Interviewer: A phenylalanine stands out on one helix of our target, a bacterial HTH arsR-type domain-containing protein, and a nanobody is modelled against it.

The target sequence is: MNKEMATKVFESLASGIRLDVWRLLVKAGLEGRVAGELASELDIAPNTLSFHLKAMLNTGLLSVEQEGRFLRYRANIPLMLDVIAYLTEECCAGHPEACGVMRAESACSPHVLPAQPCCTKE

The starting nanobody is: QVQLVESGGGLVQAGGSLRLSCAASGFTFSDYDMAWFRRAPGKEREFVAAILPSGITSFYTDSVKGRFTISRDHAKNTVSLQMNSLRPEDTAVYYCATAGRETSDEYWGQGTRVTVSA

Predicted complex (target, then binder):
Amino acid sequence: MNKEMATKVFESLASGIRLDVWRLLVKAGLEGRVAGELASELDIAPNTLSFHLKAMLNTGLLSVEQEGRFLRYRANIPLMLDVIAYLTEECCAGHPEACGVMRAESACSPHVLPAQPCCTKE
Amino acid sequence: QVQLVESGGGLVQAGGSLRLSCAASGFTFSDYDMAWFRRAPGKEREFVAAILPSGITSFYTDSVKGRFTISRDHAKNTVSLQMNSLRPEDTAVYYCATAGRETSDEYWGQGTRVTVSA
């Protein structure tokens, strides 16, 4: 993960519709969703959704698998974790205990996201 | 109030080039994703290219990668499609489109016809 890759991810997520797609697919987990389910849930035209899915595929935020005549989409959670690790690397001027306290008090606790590699002891 | 007006279509021989332009008005251009779609005779409309507000992120359908370039000009509120190395299968009506970032609204131009002769 580097600055150029992170910038592309942020630009792709700079859309309320694409944020909604991301959240729906995170909630769907490993099962994912087909395009028709996403269009129905978001109440948007199929051409509009296709545009947004293409943008998210281009940046790697989603994966797609063909299941017969349907395309099934899934969120690329590992990529998002890499973005979070990039943003938080060397957090708190190298004071990992301060990061631990702040994280434990956040909605992003260790039960949701395990400890980052940069913050773990060997 | 939203208007998208395409221009630059025409007849061109295979291997030639065309530049399509789309003038946009009635919305905050710099906040919208812009795209080109096309519809060939007897076929369904397909995605061609899109460009995000920053102008840095653009993407294309596989069949046009390396031949077509999308760009946008925020000062003129225009999006362009430079089409090089044209093939007969590129023959279609080309539509400028935008997609709402917060709503399901979509806006389309009337289209400009491109004919590529063998």

Designer: All structures and binding effects here are computed rather than measured, and may be mistaken. Numbering runs sequentially along each chain, without an antibody scheme.

Interviewer: Each candidate is compared with the parent sequence, the best so far. Take R101M with E106Y, in the binder's CDR3. R101 lies against target S15 and hydrogen-bonds to the backbone of A14, G16 and I17, while E106 grazes target A45, N47 and T48.

Designer: That is a poorer predicted binder, with no reliable placement on the target. Methionine cannot replace arginine's side-chain hydrogen bond, though either substitution could be responsible.

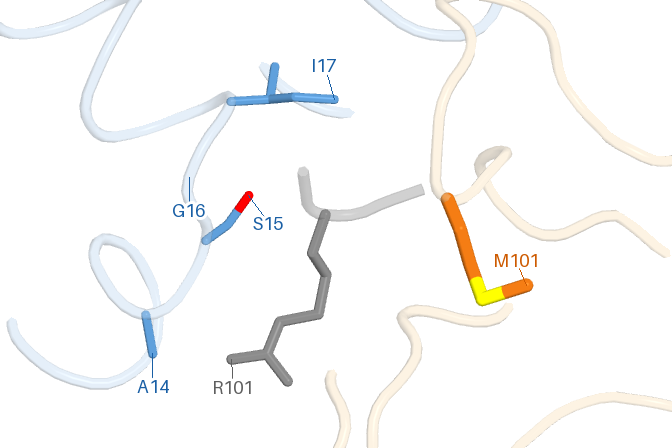
R101M, laid onto the parent's pose near target A14, S15, G16 and I17, with the old side chain gray, the new one orange and target residues blue. Dashes in these pictures mark polar contacts in a single prediction; the description keeps to bonds found in a majority of the models.

Interviewer: What about D33T with S104H? In CDR1, D33 forms a salt bridge with target R18 and touches F51. S104 rests on target I44.

Designer: The modelled interface deteriorates sharply, and the pose is uncertain. Losing the charge that pairs with R18 is a plausible cause, but the bulkier histidine may contribute.

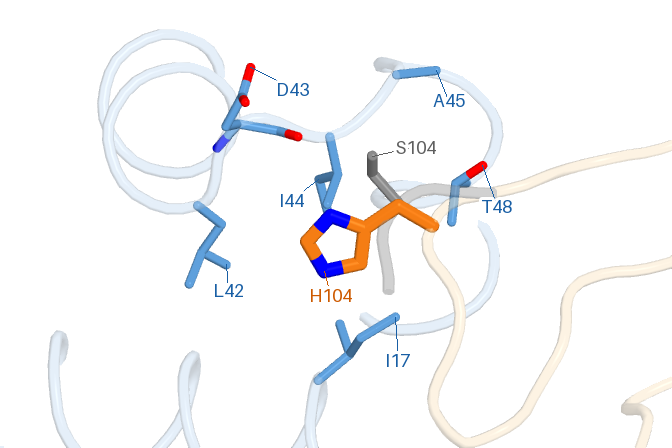
S104H beside target I17, L42, D43, I44, A45 and T48.

Interviewer: And A99Y with E102Y, both in CDR3? A99 just brushes target T48, F51 and H52, as E102 does G16 and I17.

Designer: This scores far above the parent sequence and replaces it. Y99 packs against target T48 and F51, while Y102 makes no lasting contact. Binder F47 and F59 also gain contact with F51, although R101 loses S15 and its bond to I17, and S104 loses I44. Enclosing the target's phenylalanine probably outweighs those losses, but the two tyrosines arrive together, so credit is uncertain.

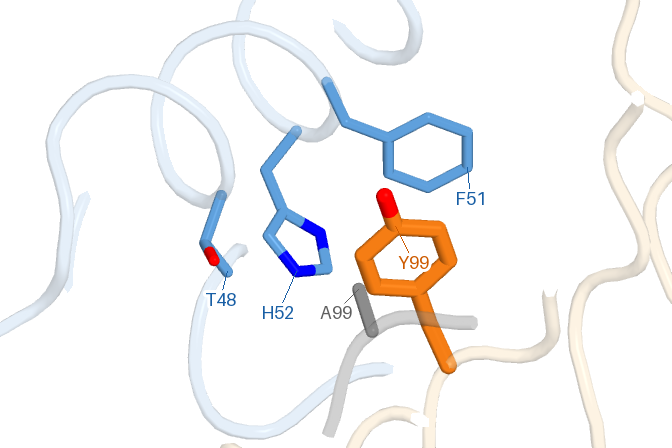
A99Y with target T48, F51 and H52.

Interviewer: Next, A50L with S104Y. A50, in CDR2, sits against target F51, and S104 now only skims target I17 and I44.

Designer: The modelled interaction gets much weaker. Y104 reaches target I17, L42 and I44 and hydrogen-bonds to D20. L50 still meets F51, but binder D33 and F59 lose that ring, and F59 also loses target K54. Leucine may crowd its neighbours away, at a cost the added contacts cannot repay.

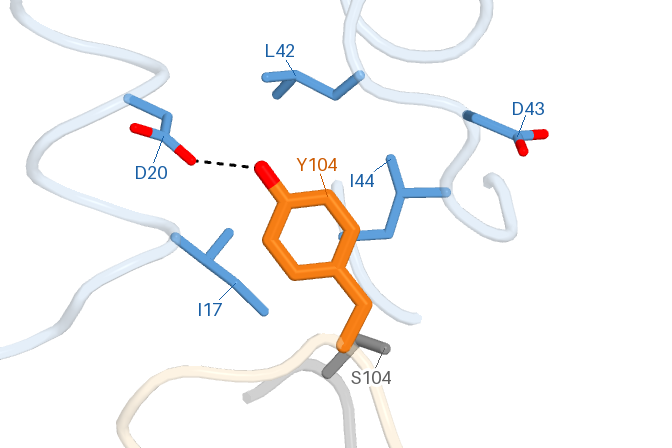
S104Y among target I17, D20, L42, D43 and I44.

Interviewer: How do I56S and Y99A fare? I56, in CDR2, touches target K8, and Y99 covers T48 and F51.

Designer: They make a much poorer predicted binder. Neither smaller residue keeps a steady hold on the target, so lost packing at either place could explain it.

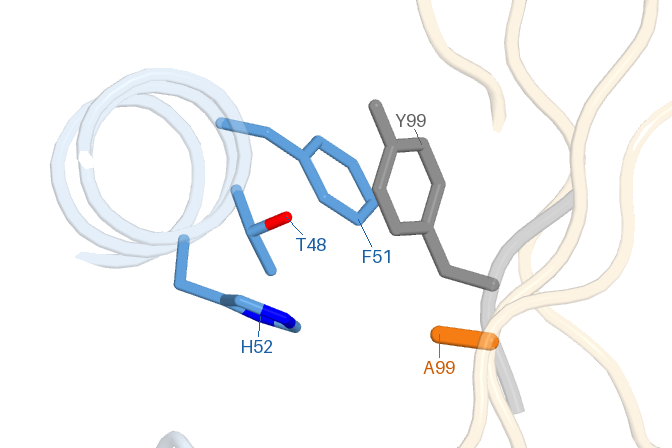
Y99A opposite target T48, F51 and H52.

Interviewer: Consider S58T with S104D. Binder S58, in CDR2, is in slight contact with target N58, as S104 is with I17 and I44.

Designer: The modelled interface improves, and both substitutions are carried forward. T58 still only grazes N58, and D104 grazes I17, so the contacts don't explain the gain.

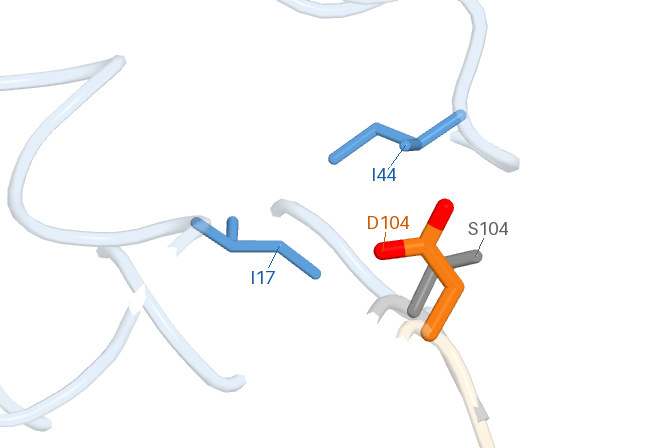
S104D near target I17 and I44.

Interviewer: What does Y99R do alone, replacing the ring on target T48 and F51?

Designer: It scores far below the parent sequence. Arginine keeps contact with F51 but loses T48. This isolates position 99, and suggests that a flexible, charged chain fits this patch less well than a broad aromatic ring.

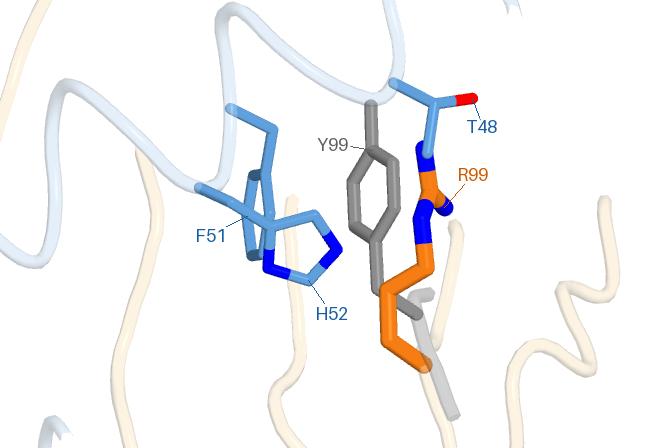
Y99R facing target T48, F51 and H52.

Interviewer: Now L52Y with F59Y, in CDR2. L52 leans on target E11, and F59 spans target F51, K54, A55 and N58.

Designer: Predicted binding is essentially unchanged, so the parent sequence stays. Y52 keeps E11, adds target S12, R18 and A55, and hydrogen-bonds to S12. Y59 loses F51, while binder F37 picks it up and R101 regains target S15. Gains and losses may cancel.

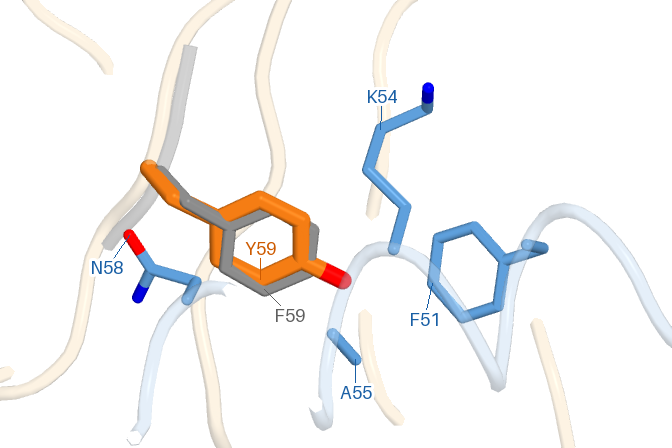
F59Y alongside target F51, K54, A55 and N58.

Interviewer: And A50M, at the alanine that meets target F51?

Designer: The modelled interaction becomes far weaker, with no dependable pose. As the leucine candidate hints, there seems to be room for only a small side chain here.

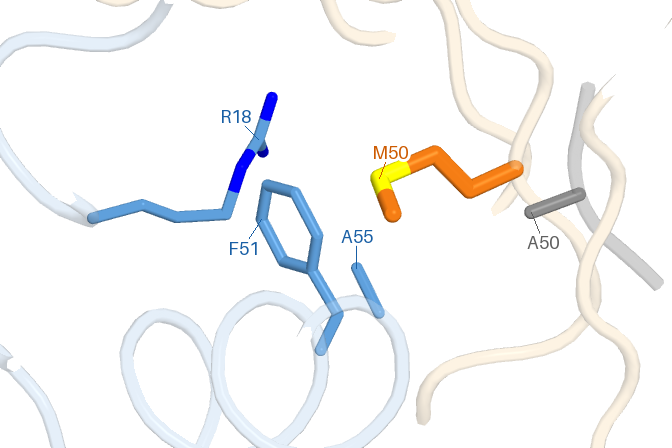
A50M with target R18, F51 and A55.

Interviewer: What of Y99A with E106T? Y99 lies on target T48 and F51, and E106 now hydrogen-bonds to T48.

Designer: The candidate scores well below its parent, a large drop. A99 touches only F51, and T106 scarcely reaches T48. Both substitutions loosen contact with that threonine, so both may matter.

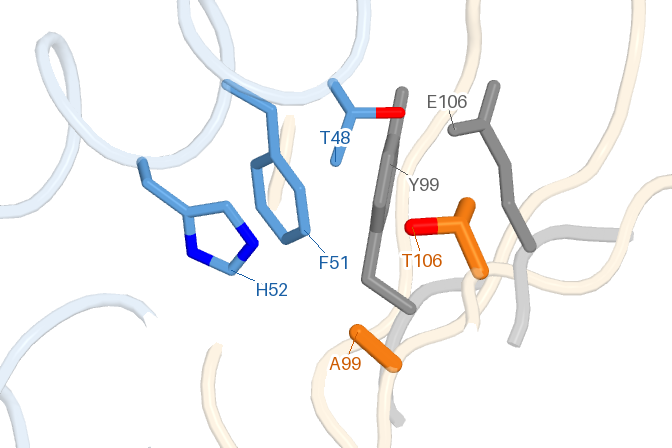
Y99A and E106T near target T48, F51 and H52.

Interviewer: Suppose D33Q comes with L52S. D33 pairs with target R18 and touches F51, while L52 contacts E11.

Designer: The result is a far poorer predicted binder whose position is unresolved. Glutamine lacks the salt bridge's charge and serine offers less packing surface, but their effects cannot be separated.

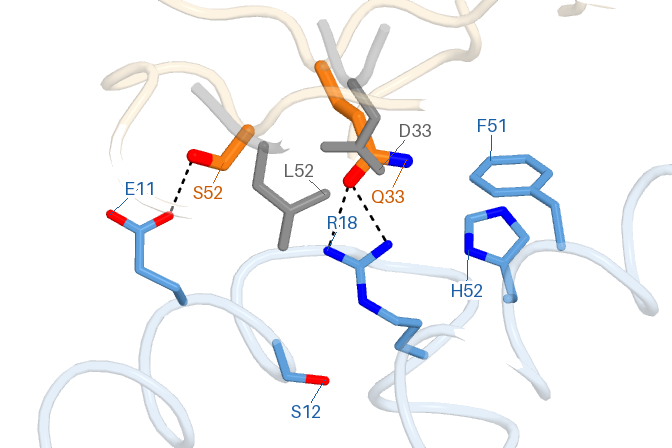
D33Q and L52S with target E11, S12, R18, F51 and H52.

Interviewer: How about L52F alone, at that same leucine against target E11?

Designer: The modelled interaction gets stronger, and this becomes the parent sequence. F52 spreads over target E11, S12, R18 and A55, and binder R101 gains contact with E11. The ring probably fills space that leucine leaves open. Tyrosine reaches the same residues, so its neutral result could reflect either its hydroxyl or the accompanying F59Y.

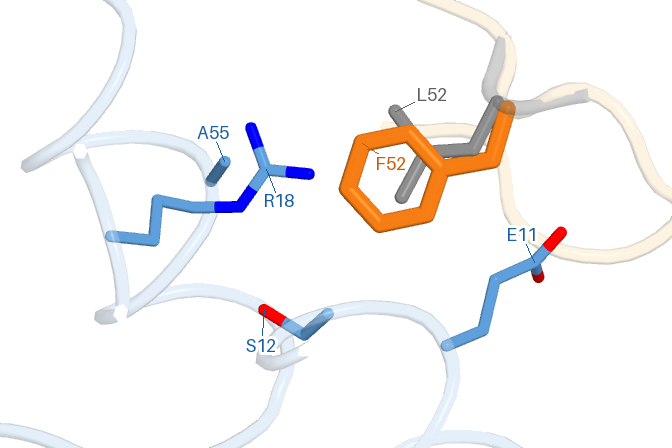
L52F among target E11, S12, R18 and A55.

Interviewer: Then Y99E with R101W? Y99 now contacts target T48, F51 and H52. R101 hydrogen-bonds to the target backbone at E11, A14 and G16, but sits near the similarly charged R18.

Designer: The modelled interface deteriorates badly, leaving no trustworthy pose. Any relief from charge repulsion is presumably outweighed by putting an acid beside F51, losing arginine's side-chain bonds, or both.

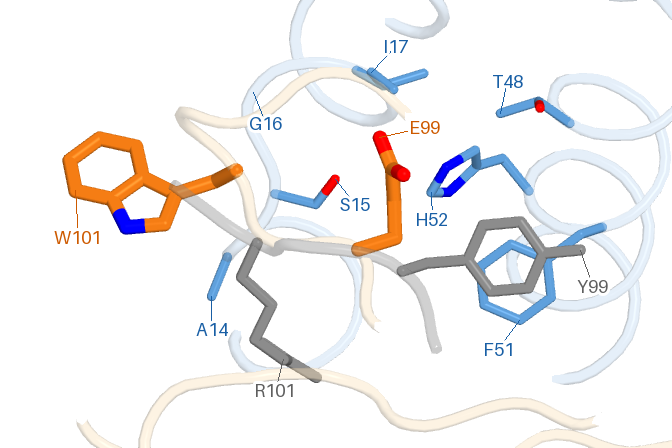
R101W and Y99E with target A14, S15, G16, I17, T48, F51 and H52.

Interviewer: What happens with P53N and Y99D? P53, in CDR2, lightly touches target E11, and Y99 sits on T48, F51 and H52.

Designer: This scores far below the parent sequence and cannot be placed with confidence. Aspartate is probably too short and polar to stand in for the ring, and removing proline may also loosen CDR2.

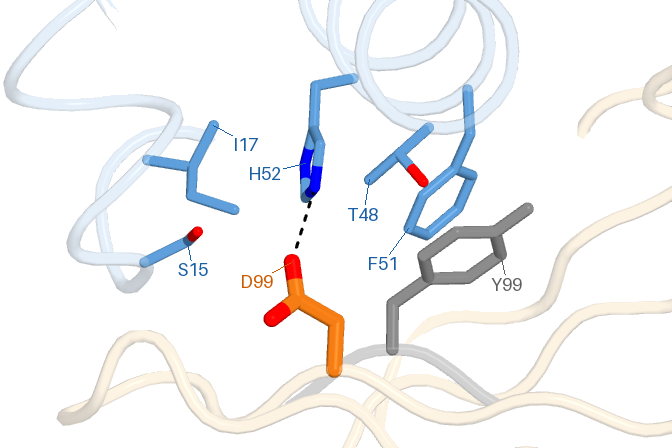
Y99D near target S15, I17, T48, F51 and H52.

Interviewer: Take F59D with Y99L. Both existing rings touch target F51, with F59 extending to K54, A55 and N58, and Y99 to T48 and H52.

Designer: The modelled interaction is much weaker, and no clear pose emerges. Removing two rings from around F51 is the likely reason, though this doesn't show whether leucine alone would be tolerated.

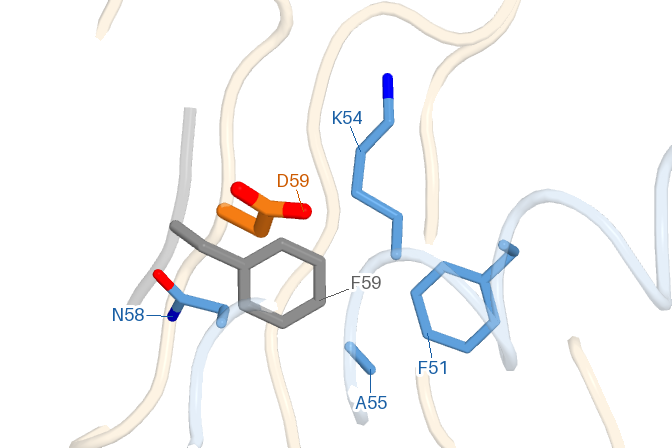
F59D beside target F51, K54, A55 and N58.

Interviewer: And A35D? This CDR1 alanine now makes only glancing contact with target F51.

Designer: It gives a much poorer predicted binder, without a settled pose. Aspartate would probably bury an unpaired charge beside the ring, so even a marginal contact can restrict what fits.

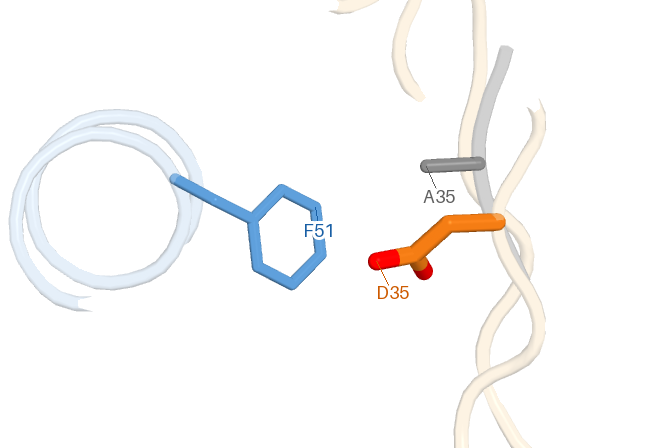
A35D next to target F51.

Interviewer: What about R101T with D104S? R101 bonds to the backbone of target E11, A14 and G16, and D104 now rests against I17.

Designer: The pair scores below the parent sequence. T101 retains only the backbone-to-backbone bond with G16, which needs no particular side chain, and S104 hardly meets I17. Arginine's reach may matter, as the methionine candidate also suggests, but neither isolates it.

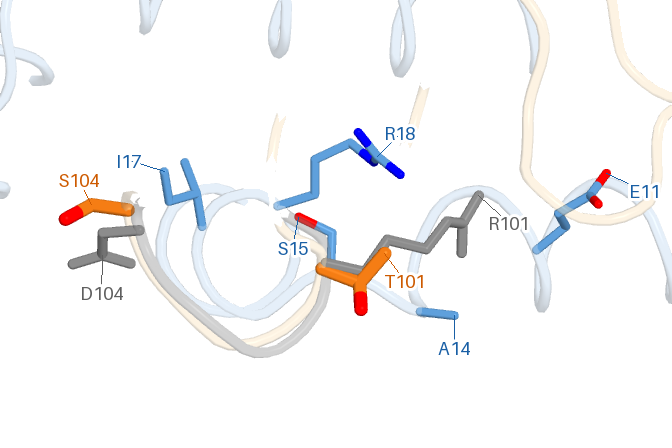
R101T and D104S with target E11, A14, S15, I17 and R18.

Interviewer: And P53L with D104T, where P53 skims target E11 and D104 lies on I17?

Designer: The modelled interface deteriorates greatly. L53 has no persistent contact, while T104 touches both target I17 and I44. Those contacts don't explain such a drop. Proline may help shape CDR2, but it is never changed alone.

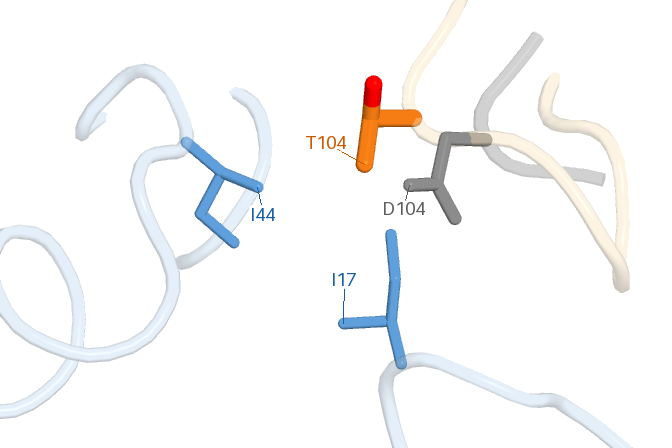
D104T beside target I17 and I44.

Interviewer: Which candidate is best overall?

Designer: The one carrying L52F, S58T, A99Y, E102Y and S104D. It is a far better predicted binder than the start, with a confidently modelled interface.

Its sequence is: QVQLVESGGGLVQAGGSLRLSCAASGFTFSDYDMAWFRRAPGKEREFVAAIFPSGITTFYTDSVKGRFTISRDHAKNTVSLQMNSLRPEDTAVYYCATYGRYTDDEYWGQGTRVTVSA

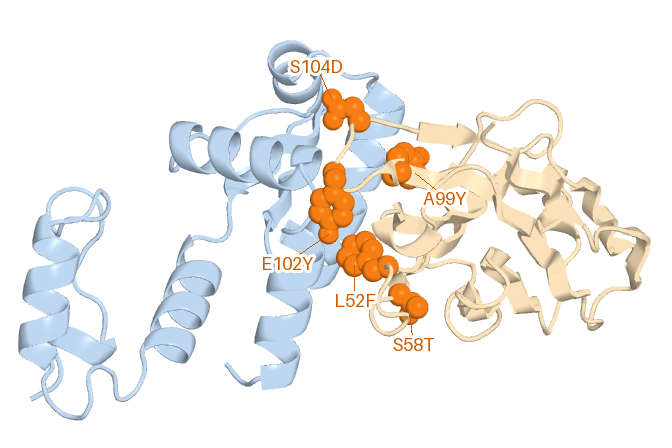
The whole final complex, with the target pale blue, the binder pale orange and side chains that differ from the start as orange spheres.

Interviewer: So what does this target want from a binder?

Designer: The predictions favor enclosing target F51 with aromatic rings, from binder Y99, F59 and framework F47, while keeping small alanines at binder positions 35 and 50. They also favor phenylalanine at binder position 52, across target E11, S12, R18 and A55.

Around that core, the favored design pairs binder D33 with target R18. It makes hydrogen bonds from S54 and T57 to target E11, from R101 to the target backbone, and from E106 to target T48. Keeping binder D33, P53, T58, R101, D104 and E106 is supported only by paired substitutions. The clearest things to avoid in the binder, by these predictions, are bulk at 50, an acid at 35 and giving up the ring at 99.